# Tuning an antibody Fv against the YafQ toxin

The target is the bacterial mRNA interferase toxin YafQ: MLTPIRSSTFKADVKRQKKRGKDLNKLKVLIELLIKEEQIPADYVDHPLIGNWRGYRDAHIEGDWLLIYKITGQELKLARTGSHQDIFSQY

The starting Fv, with heavy and light chains each numbered sequentially: VH: QITLKESGPTLVKPTQTLTLTCTVSGFSLTDDAINWIRQPPGKALEWLGVIFDNGQKRYNAAFMSRLTITKDNSKNQVVLTMNNMDPVDTATYYCARDSDDDKSPDEVYWGQGTLVTVSS VL: DIQMTQSPSSLSASVGDRVTITCKASQDIWDLLAWYQQKPGKAPKLLIYDADKRQTGVPDRFSGSGYGTDFTFTISSLQPEDIATYFCQQDLLQPLTFGQGTKLEIK

Backbone model:
Amino acid sequence: MLTPIRSSTFKADVKRQKKRGKDLNKLKVLIELLIKEEQIPADYVDHPLIGNWRGYRDAHIEGDWLLIYKITGQELKLARTGSHQDIFSQY
Amino acid sequence: QITLKESGPTLVKPTQTLTLTCTVSGFSLTDDAINWIRQPPGKALEWLGVIFDNGQKRYNAAFMSRLTITKDNSKNQVVLTMNNMDPVDTATYYCARDSDDDKSPDEVYWGQGTLVTVSS
Amino acid sequence: DIQMTQSPSSLSASVGDRVTITCKASQDIWDLLAWYQQKPGKAPKLLIYDADKRQTGVPDRFSGSGYGTDFTFTISSLQPEDIATYFCQQDLLQPLTFGQGTKLEIK
């Protein structure tokens, strides 16, 4: 079982998605799969990221709702959650 | 300064429809969700439902068949409508904003509440 | 639905005592738990959010701790003005759910 680590940015991201009316149970289910180190269903389109996010993975909870995470040793680092624009936008 | 205030009738007869208005100030309804919560006398709080910043709604399944929440962003108002009131619906009704934001010492994210009595 | 179970249901203590109230969630709610104070005839007042963060203007004697399912609320040195009912609220999943409350009295 992995130990989940939630950044302050991740906590803010979760509250933003909650205010948007997203079903946080869908996020919770995915995090539980990751904590238990279970196979991630193909529908999540789980894949590695590149560039500035090297070492992180992207899983799609639904539509344009992502979880950005990294597994290091026994830790599950929960970095971001939200839309592509929320996570990857630049000015 | 964030404020929320519930207004509406304080006495309703059984079978009538309750309509309550939550008037907000100090923030925009396009930025935050508003919850409706009630407290029967001497009992625990019960969450009724929420209207989100984008206008989507969720209702507690226990009340879903008789509950409607709407809002008017330009008037800073959220409206609760509950049909077919019964004496067991006697409670203080609150509107509330999310509990996770910073506040000044004089601010609460809850309205003051309005007691609604349902009796003949 | 996430059930919130609070204990004790009532508590009697003296001024200066340390008071501890617990809240248990029926499933993992991370740290999305709030503690409220409610005085008779008044709206609930938020004291603690995100399990352990004091709301602005809340005295240092109020604190919270916990993660997951087991949460603790503490008044380090009870004051006369702390007579109230205290309750927890989970803020992860809808319907939002509340503890049944702990009525705190001064001996």
């Amino acid at each position: 079982m992995l130990t989940p680590i939630r950044s302050s940015t991740f906590k803010a991201d979760v509250k933003r998605q909650k205010k948007r009316g997203k079903d946080l149970n869908k996020l919770k289910v995915l995090i539980e799969l990751l904590i238990k180190e279970e196979q991630i269903p193909a529908d999540y389109v789980d894949h590695p990221l590149i560039g500035n996010w090297r070492g992180y993975r992207d899983a799609h909870i639904e539509g344009d709702w992502l979880l950005i995470y990294k597994i290091t040793g026994q830790e599950l680092k929960l970095a971001r959650t939200g839309s592509h624009q929320d996570i990857f936008s630049q000015y | 300064q964030i404020t929320l205030k519930e207004s509406g009738p304080t006495l309703v007869k059984p079978t009538q429809t309750l309509t309550l208005t939550c008037t907000v100030s100090g923030f925009s309804l396009t930025d935050d969700a508003i919850n409706w919560i009630r407290q029967p006398p001497g009992k625990a709080l019960e969450w009724l439902g929420v209207i989100f910043d984008n206008g989507q709604k969720r209702y507690n399944a226990a009340f879903m068949s008789r509950l409607t929440i709407t809002k008017d962003n330009s008037k800073n108002q959220v409206v609760l409508t509950m049909n077919n009131m019964d004496p067991v619906d006697t409670a203080t009704y609150y509107c509330a904003r999310d509990s996770d934001d910073d506040k000044s010492p004089d601010e609460v994210y809850w309205g003051q509440g309005t007691l609604v009595t349902v009796s003949s | 639905d996430i059930q919130m179970t609070q204990s004790p249901s009532s508590l009697s203590a003296s001024v200066g005592d340390r008071v501890t109230i617990t809240c248990k969630a029926s499933q993992d709610i991370w740290d999305l738990l709030a503690w409220y104070q409610q005085k008779p005839g008044k709206a609930p007042k938020l004291l603690i959010y995100d399990a352990d963060k004091r709301q602005t203007g809340v005295p240092d004697r109020f604190s919270g701790s916990g993660y997951g399912t087991d949460f603790t609320f503490t008044i380090s040195s009870l004051q006369p003005e702390d007579i109230a009912t205290y309750f927890c609220q989970q803020d992860l999943l809808q319907p939002l759910t509340f503890g049944q409350g702990t009525k705190l009295e001064i001996k």

All structures and effects on binding described here are computed predictions, with nothing measured.

## 1. Light Trp30→Tyr and Leu93→Tyr

Problem: Light Trp30 rests against target Arg6, Leu27, Lys28 and Ile31, and light Leu93 against target Leu24 and Asn25. What happens when both become tyrosine?

Solution: The mutant is computed to be strongly unfavorable, so the starting Fv remains the working design. No reliable binding position emerges. Tyrosine may cover too little of the patch under tryptophan's double ring, though either replacement could be responsible.

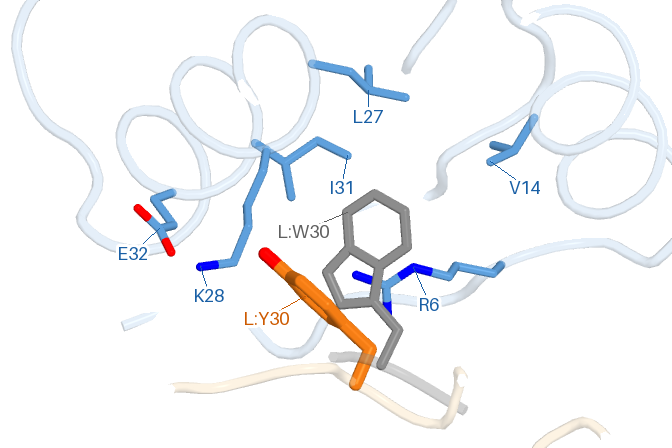
Light Trp30→Tyr laid onto the earlier pose, with the old side chain gray, the new one orange, and target residues, including Leu27 and Ile31, blue. Each close-up shows one of several predicted models, with close polar atoms joined by dashes; the text counts only contacts that most of the models share.

## 2. Heavy Arg58→Glu and light Trp30→Tyr

Problem: Heavy Arg58 hydrogen-bonds to the backbone of target Gly21, while light Trp30 covers the patch around target Leu27. How do glutamate and tyrosine fare in their places?

Solution: The calculation strongly disfavors the pair and cannot place the antibody with confidence. Glutamate cannot donate arginine's hydrogen bond, which may add to any cost of the smaller ring.

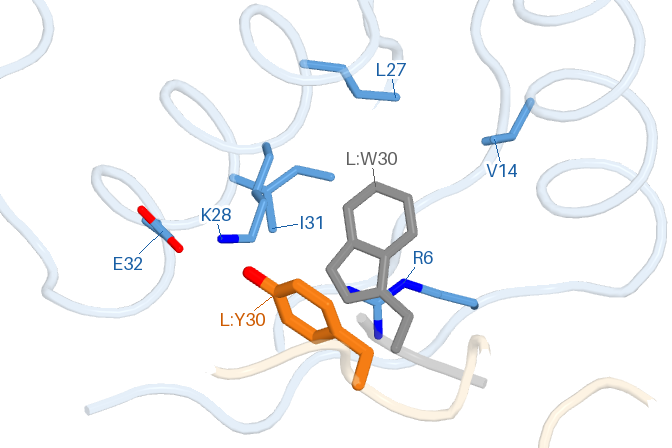
Light Trp30→Tyr overlaid on the earlier pose, beside target Arg6, Leu27, Lys28 and Ile31.

## 3. Light Trp30→Tyr and Asp31→Trp

Problem: Light Trp30 leans on target Leu27 and Ile31, and light Asp31 forms a salt bridge with target Lys11. What if tyrosine takes position 30 and tryptophan position 31?

Solution: The modelled interface deteriorates sharply, leaving the new contacts uncertain. A tryptophan next door apparently does not make up for changing the original ring and removing a charge pair.

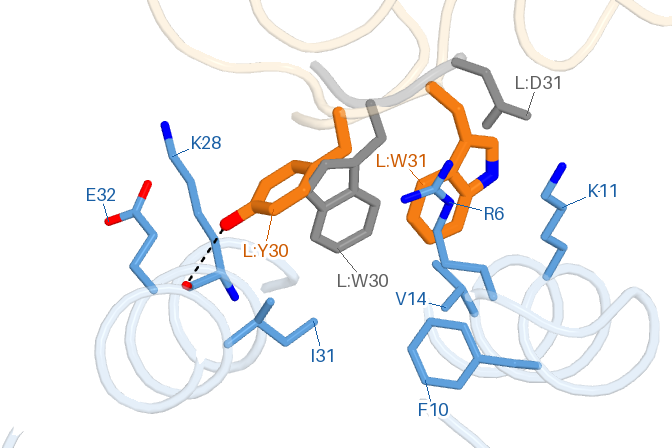
Light Trp30→Tyr and Asp31→Trp near target Phe10, Lys11, Val14 and Ile31.

## 4. Heavy Arg58→Ser and light Asp31→Asn

Problem: Heavy Arg58 reaches the backbone of target Gly21, and light Asp31 pairs with target Lys11. What do neutral serine and asparagine do here?

Solution: Together they are predicted to be highly deleterious, with no dependable pose. Serine probably lacks the reach, and asparagine keeps aspartate's shape without its charge, but their effects cannot be separated.

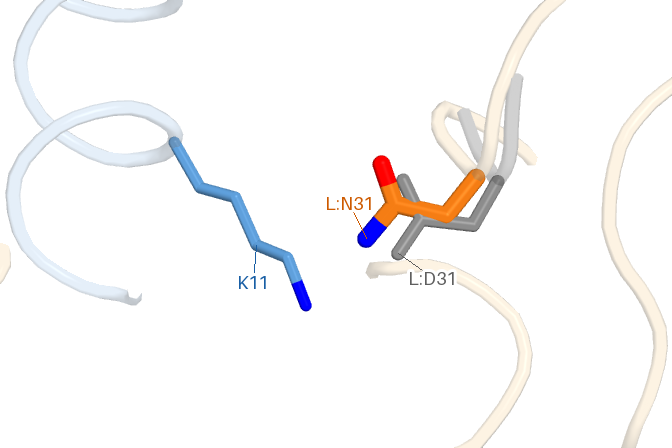
Light Asp31→Asn next to target Lys11.

## 5. Heavy Asp53→Glu and light Trp30→Tyr

Problem: Heavy Asp53 only grazes target Lys19 and Arg20, whereas light Trp30 lies across the patch around target Leu27. How does a longer acid combine with tyrosine?

Solution: This mutant is strongly disfavored, and its docking is unresolved. Every mutant carrying light Trp30→Tyr has fared badly, which casts suspicion on that replacement, although it never appears alone.

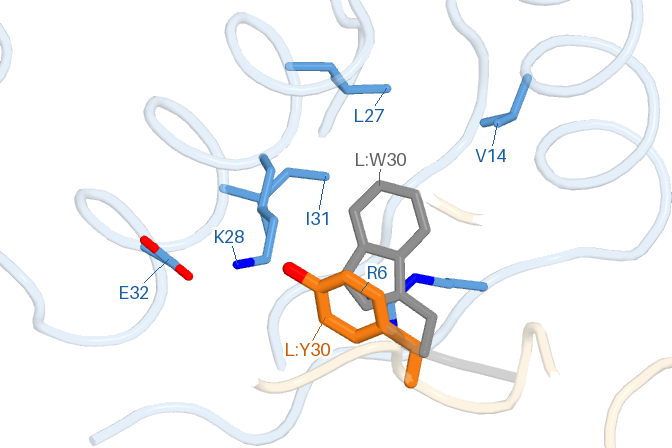
Light Trp30→Tyr superimposed on the earlier pose, facing target Val14, Leu27 and Ile31.

## 6. Light Trp30→Leu and Leu92→Phe

Problem: Light Trp30 and Leu92 both touch target Lys28, and the latter also meets target Leu24. What follows when position 30 becomes leucine and position 92 phenylalanine?

Solution: The result is computed to be very unfavorable, and no trustworthy complex forms in the model. Leucine, like tyrosine, may be too small to stand in for tryptophan. The phenylalanine's own effect cannot be read from this pair.

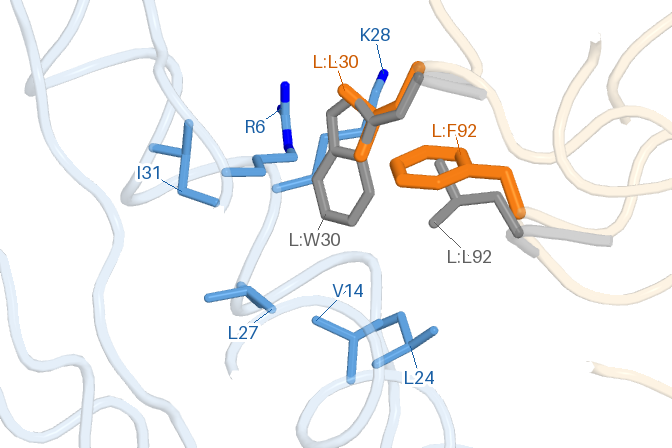
Light Trp30→Leu and Leu92→Phe on the earlier pose, with target Leu24, Leu27, Lys28 and Ile31.

## 7. Light Leu92→Val

Problem: Light Leu92 nestles against target Leu24 and Lys28. What does valine do as the only replacement?

Solution: The modelled interface deteriorates severely, and the pose becomes uncertain. Here the cause is isolated. Valine is shorter and branches closer to the backbone, so it probably falls short of the target's nonpolar surface.

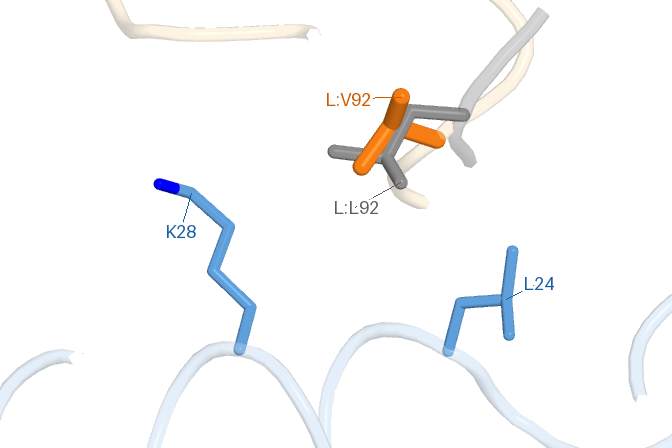
Light Leu92→Val beside target Leu24 and Lys28.

## 8. Heavy Phe52→Pro and light Asp91→Gly

Problem: Heavy Phe52 lies against target Lys19 and Gly21, and light Asp91 makes a salt bridge with target Lys18. How do proline and glycine compare?

Solution: The pair is predicted to be deleterious. Its placement is too uncertain to show contacts, but losing the aromatic ring or altering the flexibility of either loop could contribute.

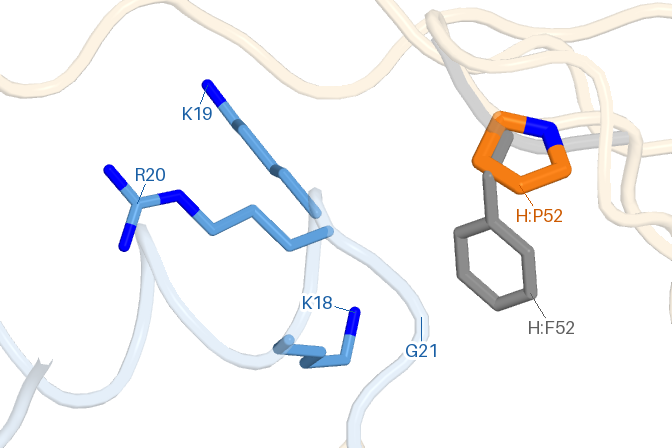
Heavy Phe52→Pro laid onto the earlier pose, along target Lys18 through Gly21.

## 9. Heavy Asp53→Glu and Arg58→Val

Problem: Heavy Asp53 brushes target Lys19 and Arg20, and heavy Arg58 bonds to the backbone of target Gly21. What comes of glutamate and valine at these CDR-H2 positions?

Solution: The calculation strongly disfavors them and settles on no clear pose. All three replacements of heavy Arg58 accompany large losses, suggesting that its hydrogen bond matters, though each comes with a second change. The working design is still the starting Fv.

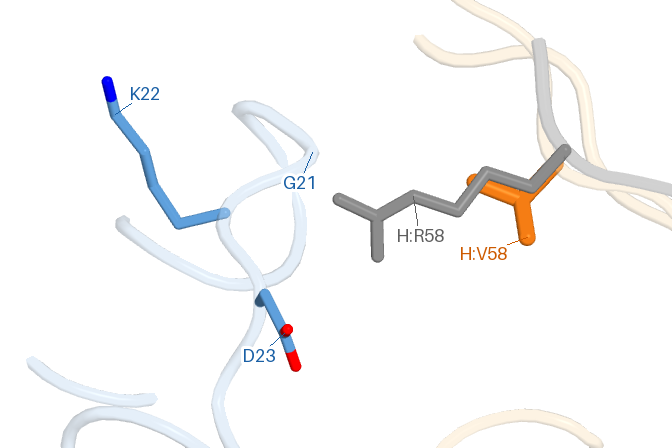
Heavy Arg58→Val near target Gly21, Lys22 and Asp23.

## 10. Heavy Asp101→Glu and light Asp91→Leu

Problem: Heavy Asp101 has no consistent partner on the target, while light Asp91 pairs with target Lys18. What if the first lengthens to glutamate and the second becomes leucine?

Solution: The modelled interface improves greatly, and both replacements enter the working design. Heavy Glu101 lightly touches target Lys15, and light Leu91 hydrogen-bonds to target Lys18 through its backbone. The backbones of heavy Asp53 and light Asp28 also gain hydrogen bonds, to target Lys19 and Lys28 respectively.

The lost salt bridge may be dispensable because heavy Asp98 also pairs with target Lys18, and glutamate may bring its charge closer to the target's lysines. Neither replacement can take sole credit.

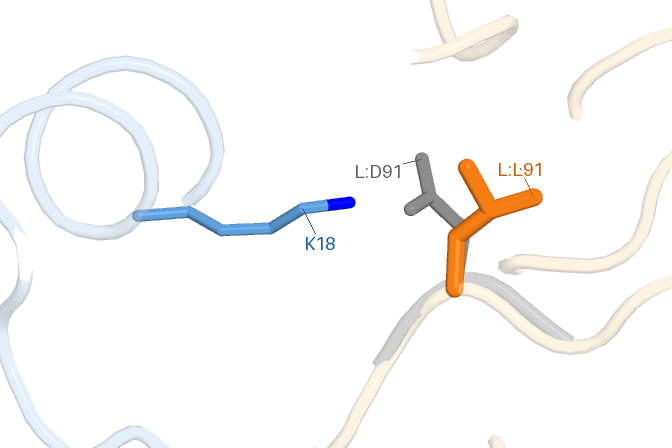
Light Asp91→Leu next to target Lys18.

## 11. Heavy Phe52→Pro and light Leu93→Val

Problem: Heavy Phe52 now spans target Lys19, Arg20 and Gly21, and light Leu93 contacts target Leu24 and Asn25. How does the working design respond to proline and valine?

Solution: The mutant is computed to be unfavorable and is dropped. Heavy Pro52 only skims target Arg20 and Gly21, and light Val93 keeps just target Asn25. The antibody shifts, trading several hydrogen bonds and bringing heavy Arg58 near the like-charged target Lys26. The ring may help hold the Fv in position.

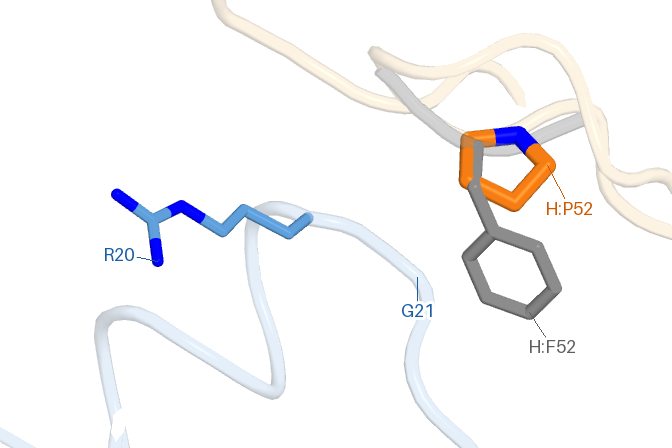
Heavy Phe52→Pro by target Arg20 and Gly21, with the previous binder laid onto the new pose.

## 12. Heavy Phe52→Asn and Asp98→Thr

Problem: Heavy Phe52 covers target Lys19 through Gly21, and heavy Asp98 forms a salt bridge with target Lys18. What is the effect of asparagine and threonine?

Solution: They are predicted to be strongly deleterious. Heavy Asn52 still meets target Arg20 and Gly21, and heavy Thr98 touches target Lys18 without pairing with its charge. The pose moves, and despite some new contacts, heavy Asp53, Asn54 and Arg58 lose their hydrogen bonds to the target backbone. Leaving target Lys18 without either original acidic partner may be part of the cost.

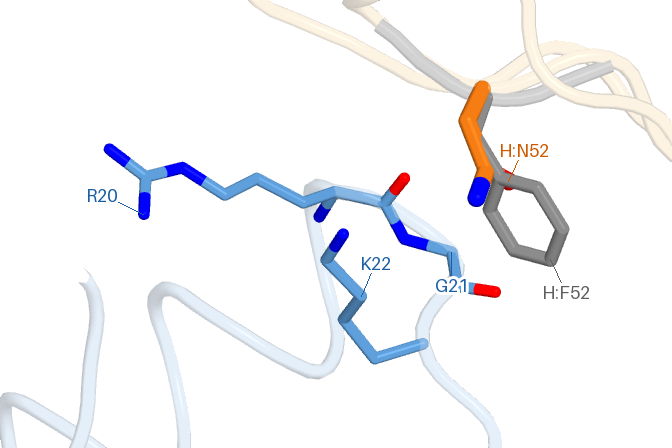
Heavy Phe52→Asn by target Arg20, Gly21 and Lys22, with the previous binder laid onto the new pose.

## 13. Heavy Asp53→Ala

Problem: Heavy Asp53 shares a backbone-to-backbone hydrogen bond with target Lys19. What happens when its side chain is trimmed to alanine?

Solution: The replacement is favored by the calculation and joins the working design. Heavy Ala53 makes only faint contact with target Lys19, and heavy Phe52 loses its packing against target Lys19 and Arg20. These contacts do not explain the gain.

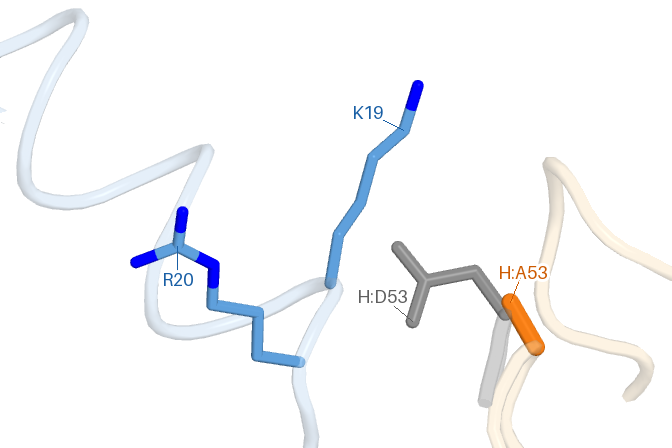
Heavy Asp53→Ala beside target Lys19 and Arg20.

## 14. Heavy Phe52→Trp and light Asp50→Arg

Problem: Heavy Phe52 sits on target Gly21, and light Asp50 forms a salt bridge with target Lys15. What do a larger ring and a reversed charge bring?

Solution: The modelled interface deteriorates badly, with no credible pose, so the working design stays unchanged. Arginine probably repels target Lys15, and tryptophan may crowd the target's loop, but the share of each is unknown.

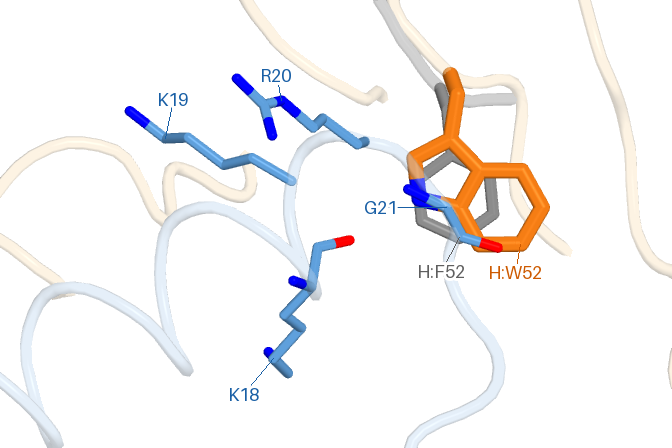
Heavy Phe52→Trp overlaid on the earlier pose, along target Lys18 through Gly21.

## 15. Light Leu92→Phe and Leu93→Ser

Problem: Light Leu92 touches target Leu24 and Lys28, and light Leu93 touches target Leu24 and Asn25. What if the first grows to phenylalanine while the second shrinks to serine?

Solution: The pair is predicted to be beneficial, and both are kept. Light Phe92 covers target Leu24, Asn25 and Lys28, while light Ser93 just brushes target Asn25. Light Gln27 loses its bond to target Lys28, light Trp30 leaves target Arg6, and light Asp28 nears the like-charged target Glu32.

Given the result with valine, light position 92 seems to reward reach, and serine may make room for the ring. The earlier loss with light Phe92 plausibly came from the accompanying light Trp30→Leu.

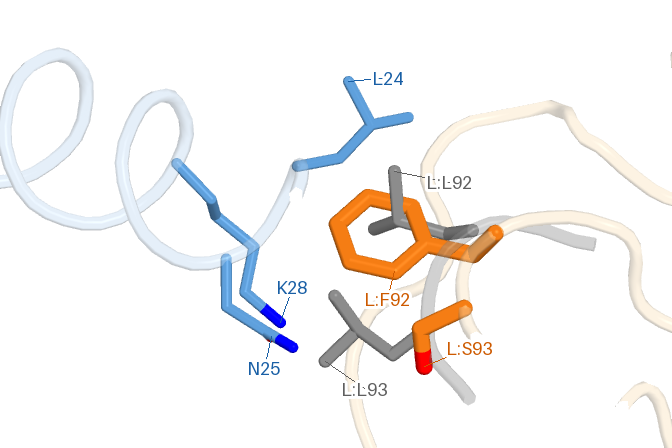
Light Leu92→Phe and Leu93→Ser with target Leu24, Asn25 and Lys28.

## What YafQ wants from a binder

The best design overall is: VH: QITLKESGPTLVKPTQTLTLTCTVSGFSLTDDAINWIRQPPGKALEWLGVIFANGQKRYNAAFMSRLTITKDNSKNQVVLTMNNMDPVDTATYYCARDSDEDKSPDEVYWGQGTLVTVSS VL: DIQMTQSPSSLSASVGDRVTITCKASQDIWDLLAWYQQKPGKAPKLLIYDADKRQTGVPDRFSGSGYGTDFTFTISSLQPEDIATYFCQQLFSQPLTFGQGTKLEIK

It carries heavy Asp53→Ala and Asp101→Glu with light Asp91→Leu, Leu92→Phe and Leu93→Ser. It is computed to be far more favorable than the start, and its interface is predicted with confidence.

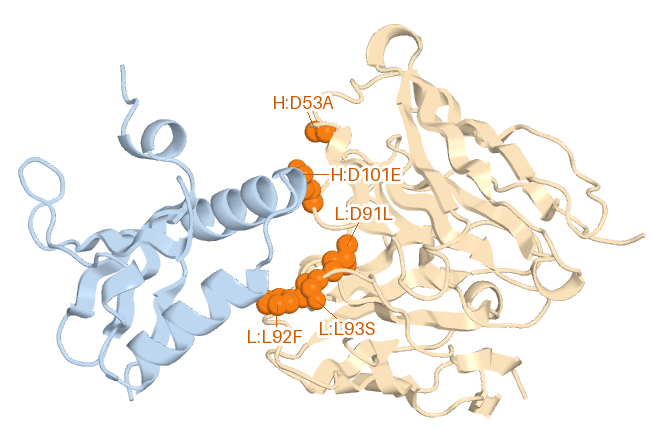
The final complex, with the target pale blue, the binder pale orange and the replaced side chains as orange spheres.

The predictions favor large hydrophobic side chains against the target's helices: tryptophan at light 30, over target Val14, Leu27, Lys28 and Ile31, and phenylalanine at light 92, over target Leu24, with a small neighbor at light 93. At target Gly21, they favor keeping the ring of heavy Phe52 and the hydrogen bond from heavy Arg58, with alanine preferred to aspartate at heavy 53.

They also favor acids facing the target's lysines. In the final model, light Asp31 and Asp50 pair with target Lys11 and Lys15, and heavy Asp100 and Glu101 with target Lys18 and Lys19. Not every acid is needed, since light Leu91 engages target Lys18 through its backbone.

The clearest thing to avoid is shortening light 92 to valine. On the evidence of paired replacements, the predictions also argue against shrinking light Trp30, replacing heavy Phe52 or Arg58, and removing the negative charge at light 31, light 50 or heavy 98.